Engineer: The target is a Phycisphaerae protein containing a GreA/GreB transcription elongation factor N-terminal domain, and the binder is a nanobody.

Target sequence: MQSVTVILEHRDHTDLIKLLETRIRSERARAAAYKRLDDHSNAYFSKMEHERLVELKEAMVSGLQHLDDGNA

Starting nanobody: QVQLQESGGGLVQAGGSLRLSCAASGTILSDYVVGWYRQAPGKERELVAGIFPDGFTLYADSVKGRFTISRDNAKNTVYLQMNSLKPEDTAVYYCAVERYSAYSDGIELEYWGQGTQVTVSS

Computed backbone of the complex, before any changes:
């Protein structure tokens, strides 16, 4: 497994969180739409993607809160 | 205040076509998930087609290949082109505008039009 580290201005970090929030809304909406259509496989996939993106957003928010003080 | 106005319904013979419109004021439709729903007498309201901010579309199996949802951002309007209409397509058709929260499990915004009647005679 490989990881990538980037350095971002706070403004750019905030903008990426907003893009992530748009994606979170989309996956939640897809899950709901697929459920209304009784497409349970796609509803489940979209629900799992939604949960993964929420976790990613929470991690990015935690990183922002800790960057300036160096504690974690 | 968000208002949705549906139009384009009416009476049509089987095999015919209709184009429904959902025009919005007070919001920008391309920021929302827009769905067309229908409700026939004695039946539950069902999702027919949806269009997402990124342009993704989906359809109920009963209308795939016959109905097309589209969006004209300049007119702030979403359309439902209905071809090869069948008597079982007879229903009141509603547009709905939805936005899900990024912060909670609920729908943040939900607005419904008043509906337009589509009647398909045999």
């Amino acid at each position: 497994m490989q990881s990538v580290t980037v350095i971002l201005e706070h403004r750019d970090h905030t903008d990426l969180i907003k893009l992530l929030e748009t994606r979170i809304r989309s996956e939640r909406a897809r899950a709901a739409a697929y459920k209304r259509l009784d497409d349970h496989s796609n509803a489940y996939f979209s629900k799992m993607e939604h949960e993964r993106l929420v976790e990613l957003k929470e991690a990015m928010v935690s990183g922002l809160q800790h960057l300036d003080d160096g504690n974690a | 205040q968000v208002q949705l106005q549906e139009s384009g319904g009416g009476l049509v013979q089987a095999g015919g076509s209709l184009r429904l419109s959902c025009a919005a004021s007070g919001t920008i439709l391309s920021d929302y998930v827009v769905g067309w729903y229908r409700q026939a007498p004695g039946k539950e309201r069902e999702l027919v087609a949806g269009i997402f901010p990124d342009g993704f579309t989906l359809y109920a199996d009963s209308v795939k290949g016959r109905f097309t949802i589209s969006r004209d951002n300049a007119k702030n309007t979403v359309y439902l082109q209905m071809n090869s209409l069948k008597p079982e397509d007879t229903a009141v058709y509603y547009c709905a505008v939805e936005r899900y929260s990024a912060y909670s499990d609920g729908i943040e915004l939900e607005y419904w039009g008043q509906g337009t009647q589509v009647t398909v005679s045999s």

What is the site like?

Analyst: It is helical and arginine-rich, mainly the target's Glu21 to Leu37, with His50 and Lys57 nearby. All structures and binding effects here come from computation, not measurement. Both chains are numbered sequentially. Mutated residues are always the binder's, and the residues they touch are the target's.

Engineer: What does Tyr100Ser/Tyr103Asn do in CDR3? Tyr100 lies against Arg28, Ala29 and Ala32 and hydrogen-bonds to Arg36 and, through its backbone, Arg25. Tyr103 hydrogen-bonds to Glu21.

Analyst: The pair is computed to be unfavorable, and no reliable binding arrangement emerges. Small polar side chains probably cannot replace so much aromatic surface. The starting nanobody remains the working design.

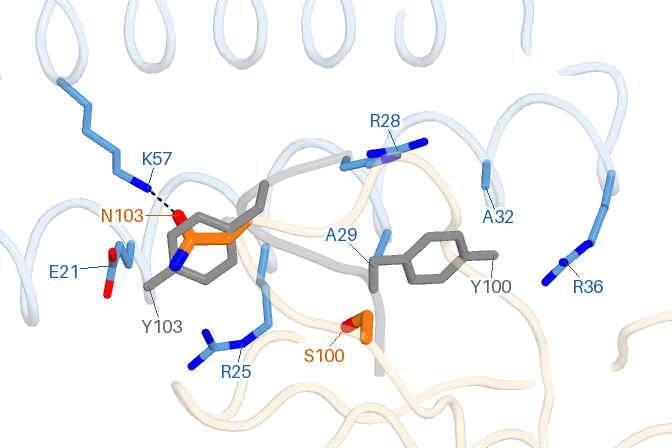
Tyr100Ser/Tyr103Asn near the target's Glu21, Arg28 and Arg36, with old side chains gray, new ones orange and target residues blue. These views use one predicted model apiece and draw its polar contacts as dashes; only those that persist from model to model count as bonds in the text.

Engineer: And Val33Thr/Leu58Val/Ala102Val? Val33 in CDR1 grazes Ala29, Leu58 in CDR2 meets Ala33 and Tyr34, and Ala102 meets Glu21 and Arg25.

Analyst: Together they are computed to be favorable, giving a new working design. Thr33 settles against Ala29, Val58 contacts Tyr34 and Leu37, and Val102 adds Ile24 and a backbone hydrogen bond to His50. Closer packing may explain the gain, though no single mutation can take the credit.

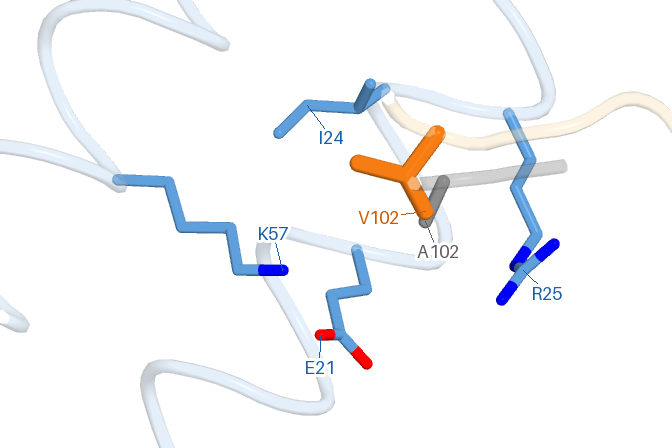
Ala102Val beside the target's Glu21, Ile24 and Arg25.

Engineer: Next is Asp54Tyr/Tyr59Phe/Tyr100Phe. Asp54 in CDR2 contacts Ser26 and forms a salt bridge with Arg30, Tyr59 skims Leu37, and Tyr100 still bonds to Arg36.

Analyst: This round is computed to be unfavorable. Tyr54 rests on Thr22 instead, Phe59 still skims Leu37, and Phe100 keeps its packing but loses the Arg36 bond. The missing polar links are a plausible cause.

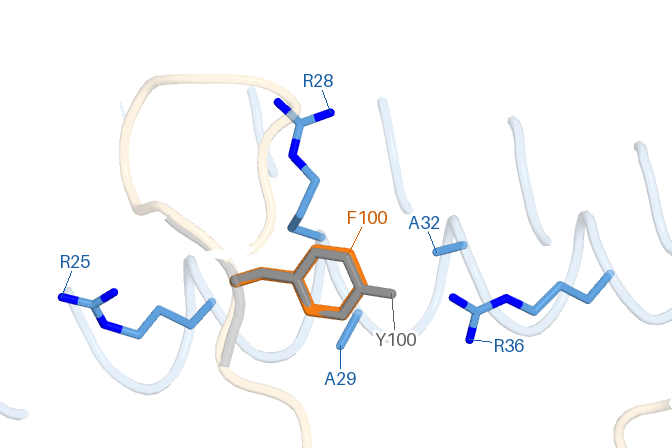
Tyr100Phe among the target's Arg28, Ala29, Ala32 and Arg36.

Engineer: What about Phe56Gly/Tyr59Phe? Phe56 leans on Arg30, while Tyr59 is at Leu37's edge.

Analyst: That is computed to be favorable, and both mutations join the working design. Neither new residue makes much contact, but the binder's Asp54 gains a salt bridge to Arg23, while also nearing the like-charged Glu27. Glycine may let the loop settle differently.

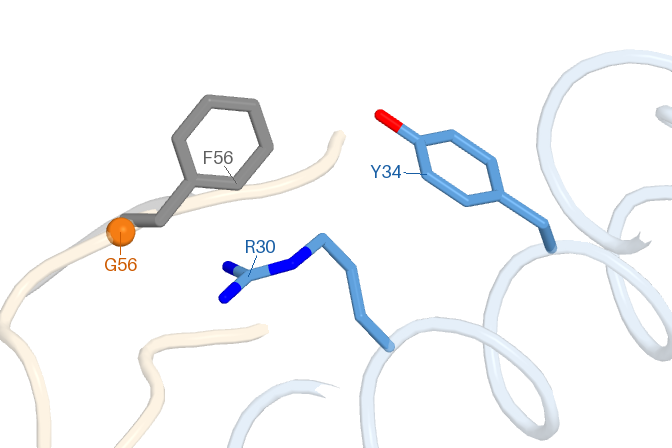
Phe56Gly near the target's Arg30 and Tyr34.

Engineer: How does Asp54Glu/Tyr100Met/Ile107Trp fare? Asp54 pairs with Arg23 and Arg30, Tyr100 spans Arg25 to Arg36, and Ile107 brushes Arg36.

Analyst: It is computed to be strongly unfavorable. Glu54 keeps Arg30 but loses Arg23, and Met100 makes no stable contact. Trp107 reaches Arg25 and Arg28, apparently without compensating.

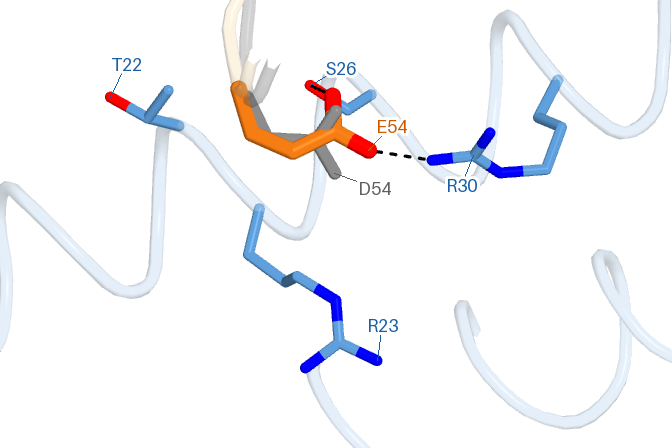
Asp54Glu beside the target's Arg23, Ser26 and Arg30.

Engineer: Consider Phe52Leu/Ser101Asn/Asp105Lys. Phe52 in CDR2 covers Ser26, Ala29, Arg30 and Ala33. Ser101 grazes Arg25 and Arg28, and Asp105 has a backbone hydrogen bond to Arg28.

Analyst: These too are computed to be strongly unfavorable. The binder shifts, Leu52 misses Ala33, Asn101 and Lys105 disengage, and the binder's Asp54 loses its Arg30 salt bridge. Lysine is probably a poor neighbor for these arginines.

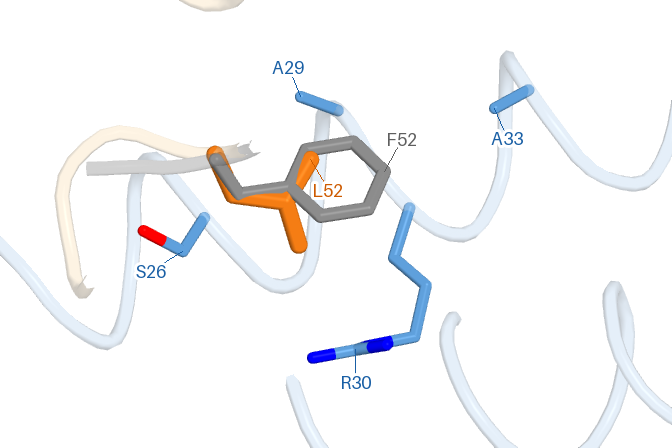
Phe52Leu against the target's Ser26, Ala29, Arg30 and Ala33.

Engineer: And Gly56Leu/Arg99Glu? Gly56 hardly reaches Arg30, and Arg99 sits near the like-charged Arg25.

Analyst: The effect is computed to be neutral, so the working design stands. Leu56 rests on Arg30, but Glu99 finds no lasting partner. Reversing a charge does not guarantee a salt bridge.

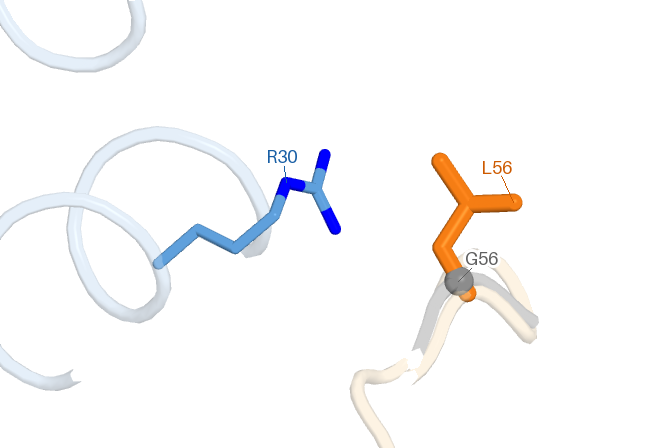
Gly56Leu next to the target's Arg30.

Engineer: What happens with Asp54Thr/Gly56Trp/Val58Ser? Asp54 holds Arg23, Ser26 and Arg30, Gly56 skirts Arg30, and Val58 contacts Tyr34.

Analyst: The set is computed to be highly unfavorable, with no dependable placement on the target. Lost charge, added bulk and lost hydrophobic contact could all contribute.

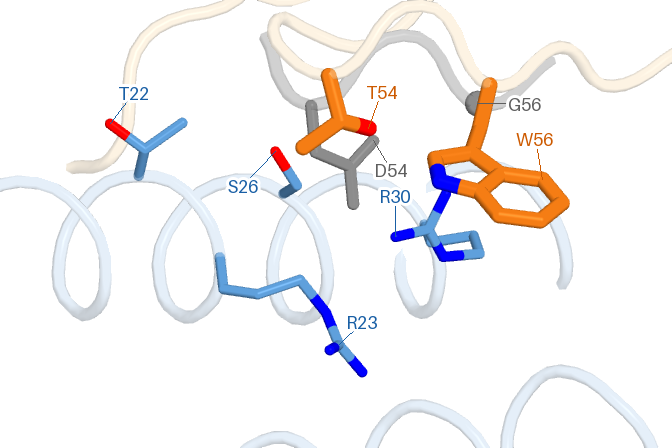
Asp54Thr/Gly56Trp, overlaid on the earlier design's pose, near the target's Arg23, Ser26 and Arg30.

Engineer: How about Phe52Leu/Phe59Leu? Phe52 stretches from Ser26 to Ala33, while Phe59 only brushes Leu37.

Analyst: The two are computed to be unfavorable. Leu59 keeps that faint contact, while Leu52 again falls short of Ala33. The ring at 52 likely covers the helix better.

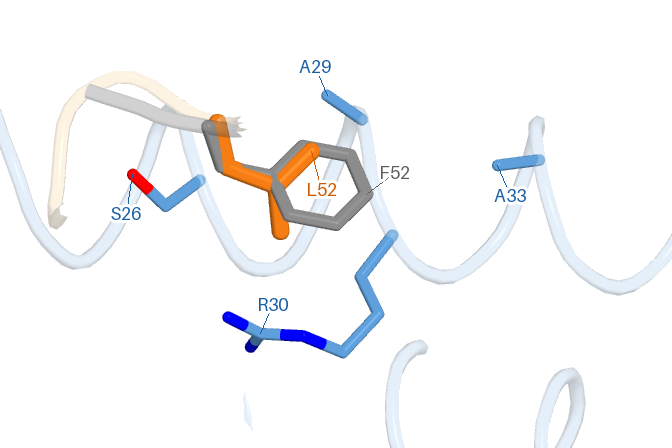
Phe52Leu facing the target's Ala29, Arg30 and Ala33.

Engineer: Then Phe52Leu/Gly56Ala/Tyr100Lys? Phe52 and Tyr100 both lie over Ala29, and Gly56 grazes Arg30.

Analyst: This combination is computed to be very unfavorable, and its docking is uncertain. It removes two central rings and puts a positive charge among arginines, either of which could hurt.

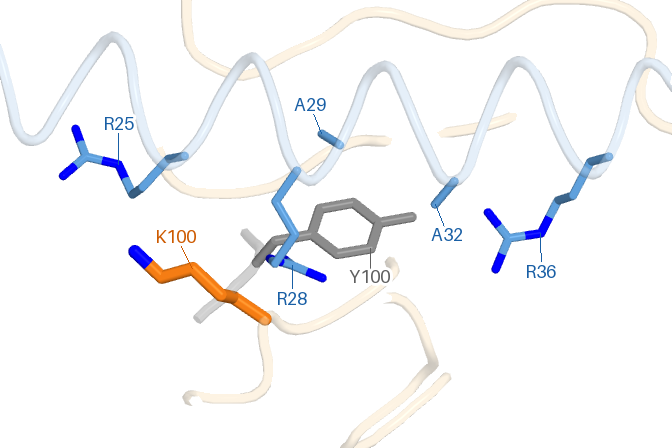
Tyr100Lys near the target's Arg25, Arg28 and Arg36.

Engineer: What of Leu29Ser/Tyr103Val? Leu29 in CDR1 has no steady partner. Tyr103 now touches the target's Val54 and hydrogen-bonds to Lys57.

Analyst: Computed to be favorable, this pair enters the working design. Ser29 stays clear and Val103 just grazes Lys57. The binder's Asp31 and Arg99 now press on Arg25, but its Asp54 loses Arg23, and Tyr100 loses Ala32 and Arg36. The contacts don't readily explain the gain.

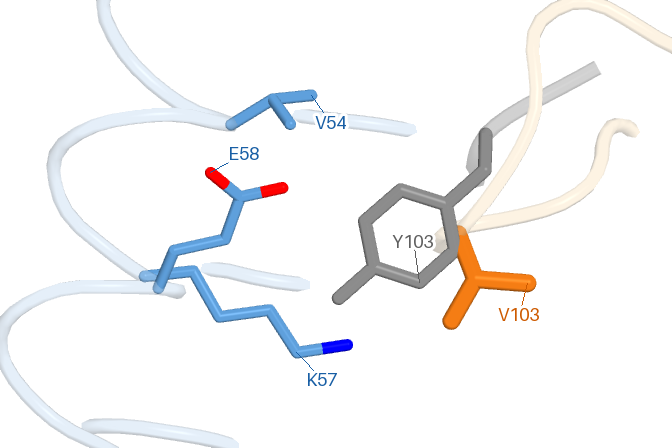
Tyr103Val by the target's Val54, Lys57 and Glu58.

Engineer: And Glu98Thr/Ser104Ala? Glu98 forms a salt bridge with Arg36, and Ser104 has no stable contact.

Analyst: The change is computed to be about neutral and is not kept. Neither new residue engages, while the binder's framework Tyr37 now packs against Arg36. That salt bridge seems dispensable.

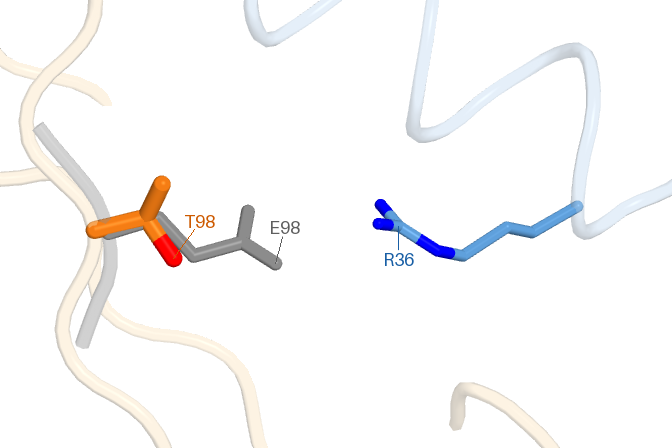
Glu98Thr opposite the target's Arg36.

Engineer: Next, Val58Thr/Tyr100Gln. Val58 rests on Tyr34, and Tyr100 on Arg28 and Ala29, with its backbone bonded to Arg25.

Analyst: They are computed to be unfavorable. Gln100 retains those partners, while Thr58 only skims Ala33, Tyr34 and Leu37. Polar replacements may suit these packing positions less well.

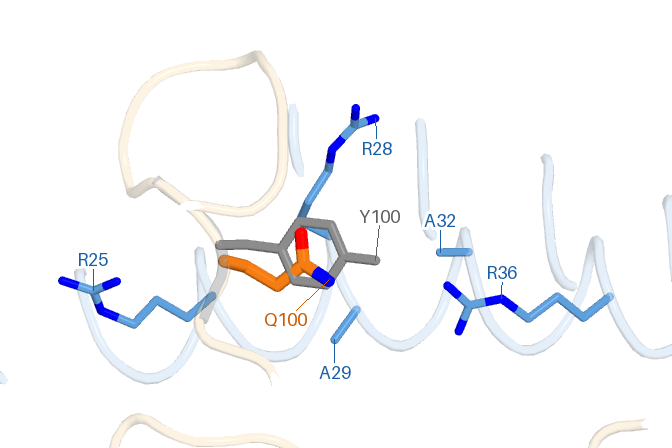
Tyr100Gln alongside the target's Arg25, Arg28 and Ala29.

Engineer: What about Phe59Ile/Tyr100Val? Phe59 brushes Leu37, and Tyr100 covers Arg28 and Ala29.

Analyst: Again the result is computed to be unfavorable. Ile59 still brushes Leu37. Val100 keeps Arg28 and the backbone bond but loses Ala29, so it is probably too short.

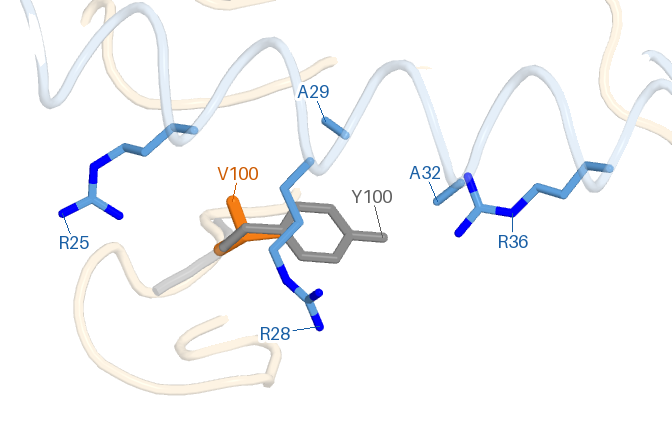
Tyr100Val near the target's Arg28 and Ala29.

Engineer: How does Asp54Ser/Val102Ile/Glu108Thr do? Asp54 pairs with Arg30 and Glu108 with Arg25, while Val102 contacts Glu21, Ile24 and Arg25.

Analyst: It is computed to be markedly unfavorable. Ile102 keeps the same partners and Ser54 hydrogen-bonds to Ser26, but both salt bridges vanish, as does one between the binder's Asp105 and Arg28 only in no respect that the contacts show. Removing two acids facing arginines is the likeliest cause.

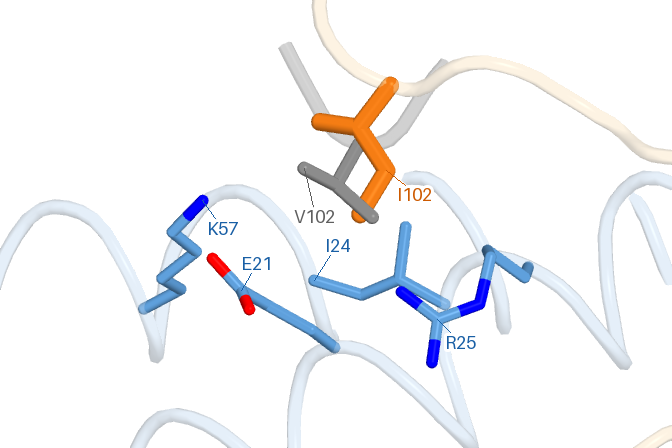
Val102Ile beside the target's Glu21, Ile24 and Arg25.

Engineer: And Phe52Tyr/Glu98Ile? Phe52 covers Ser26, Ala29, Arg30 and Ala33, and Glu98 pairs with Arg36.

Analyst: This pair is computed to be unfavorable. Tyr52 loses Ala33, Ile98 disengages, and the binder's Asp105 loses a salt bridge to Arg28. Since removing Glu98 is tolerated in another round, the added hydroxyl is suspect, though not isolated.

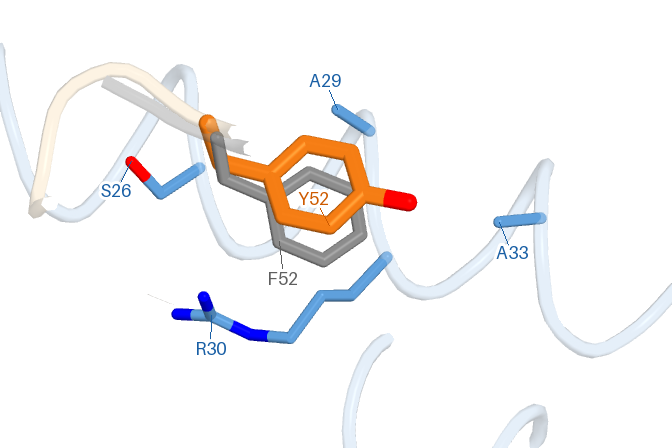
Phe52Tyr over the target's Ser26, Ala29, Arg30 and Ala33.

Engineer: Which design is best overall?

Analyst: The working design carrying Leu29Ser/Val33Thr/Phe56Gly/Leu58Val/Tyr59Phe/Ala102Val/Tyr103Val. It is computed to be far more favorable than the start, with a confidently predicted interface.

Final sequence: QVQLQESGGGLVQAGGSLRLSCAASGTISSDYTVGWYRQAPGKERELVAGIFPDGGTVFADSVKGRFTISRDNAKNTVYLQMNSLKPEDTAVYYCAVERYSVVSDGIELEYWGQGTQVTVSS

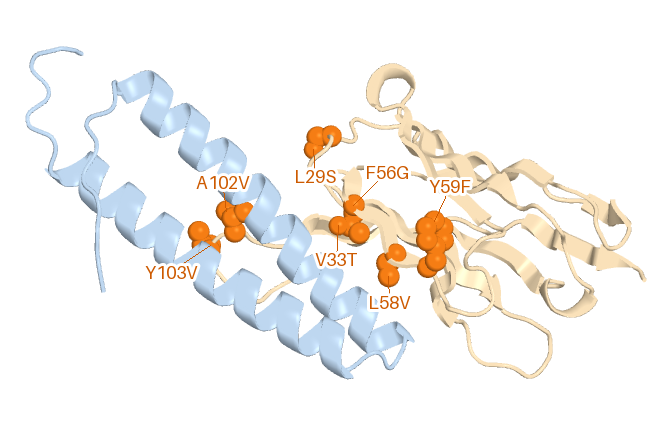
The final complex, with the target pale blue, the binder pale orange and side chains that differ from the start as orange spheres.

Engineer: So what does this target want from a binder?

Analyst: The predictions favor two aromatic rings on the helix, the binder's Phe52 and Tyr100, which share the target's Ala29. They also favor acids facing arginines: the binder's Asp54, Asp105 and Glu108 pair with the target's Arg30, Arg28 and Arg25, respectively. Hydrophobic side chains complete the interface, with the binder's Leu47 on Ala33 and Leu37, Val58 on Tyr34, and Val102 on Ile24. Binder positions 56, 98 and 99 appear more flexible.

Because the mutations come in groups, individual effects remain inferences. Still, the predictions argue against replacing Phe52, Asp54 or Tyr100, even conservatively, making position 58 polar, or putting lysine beside the target's arginines.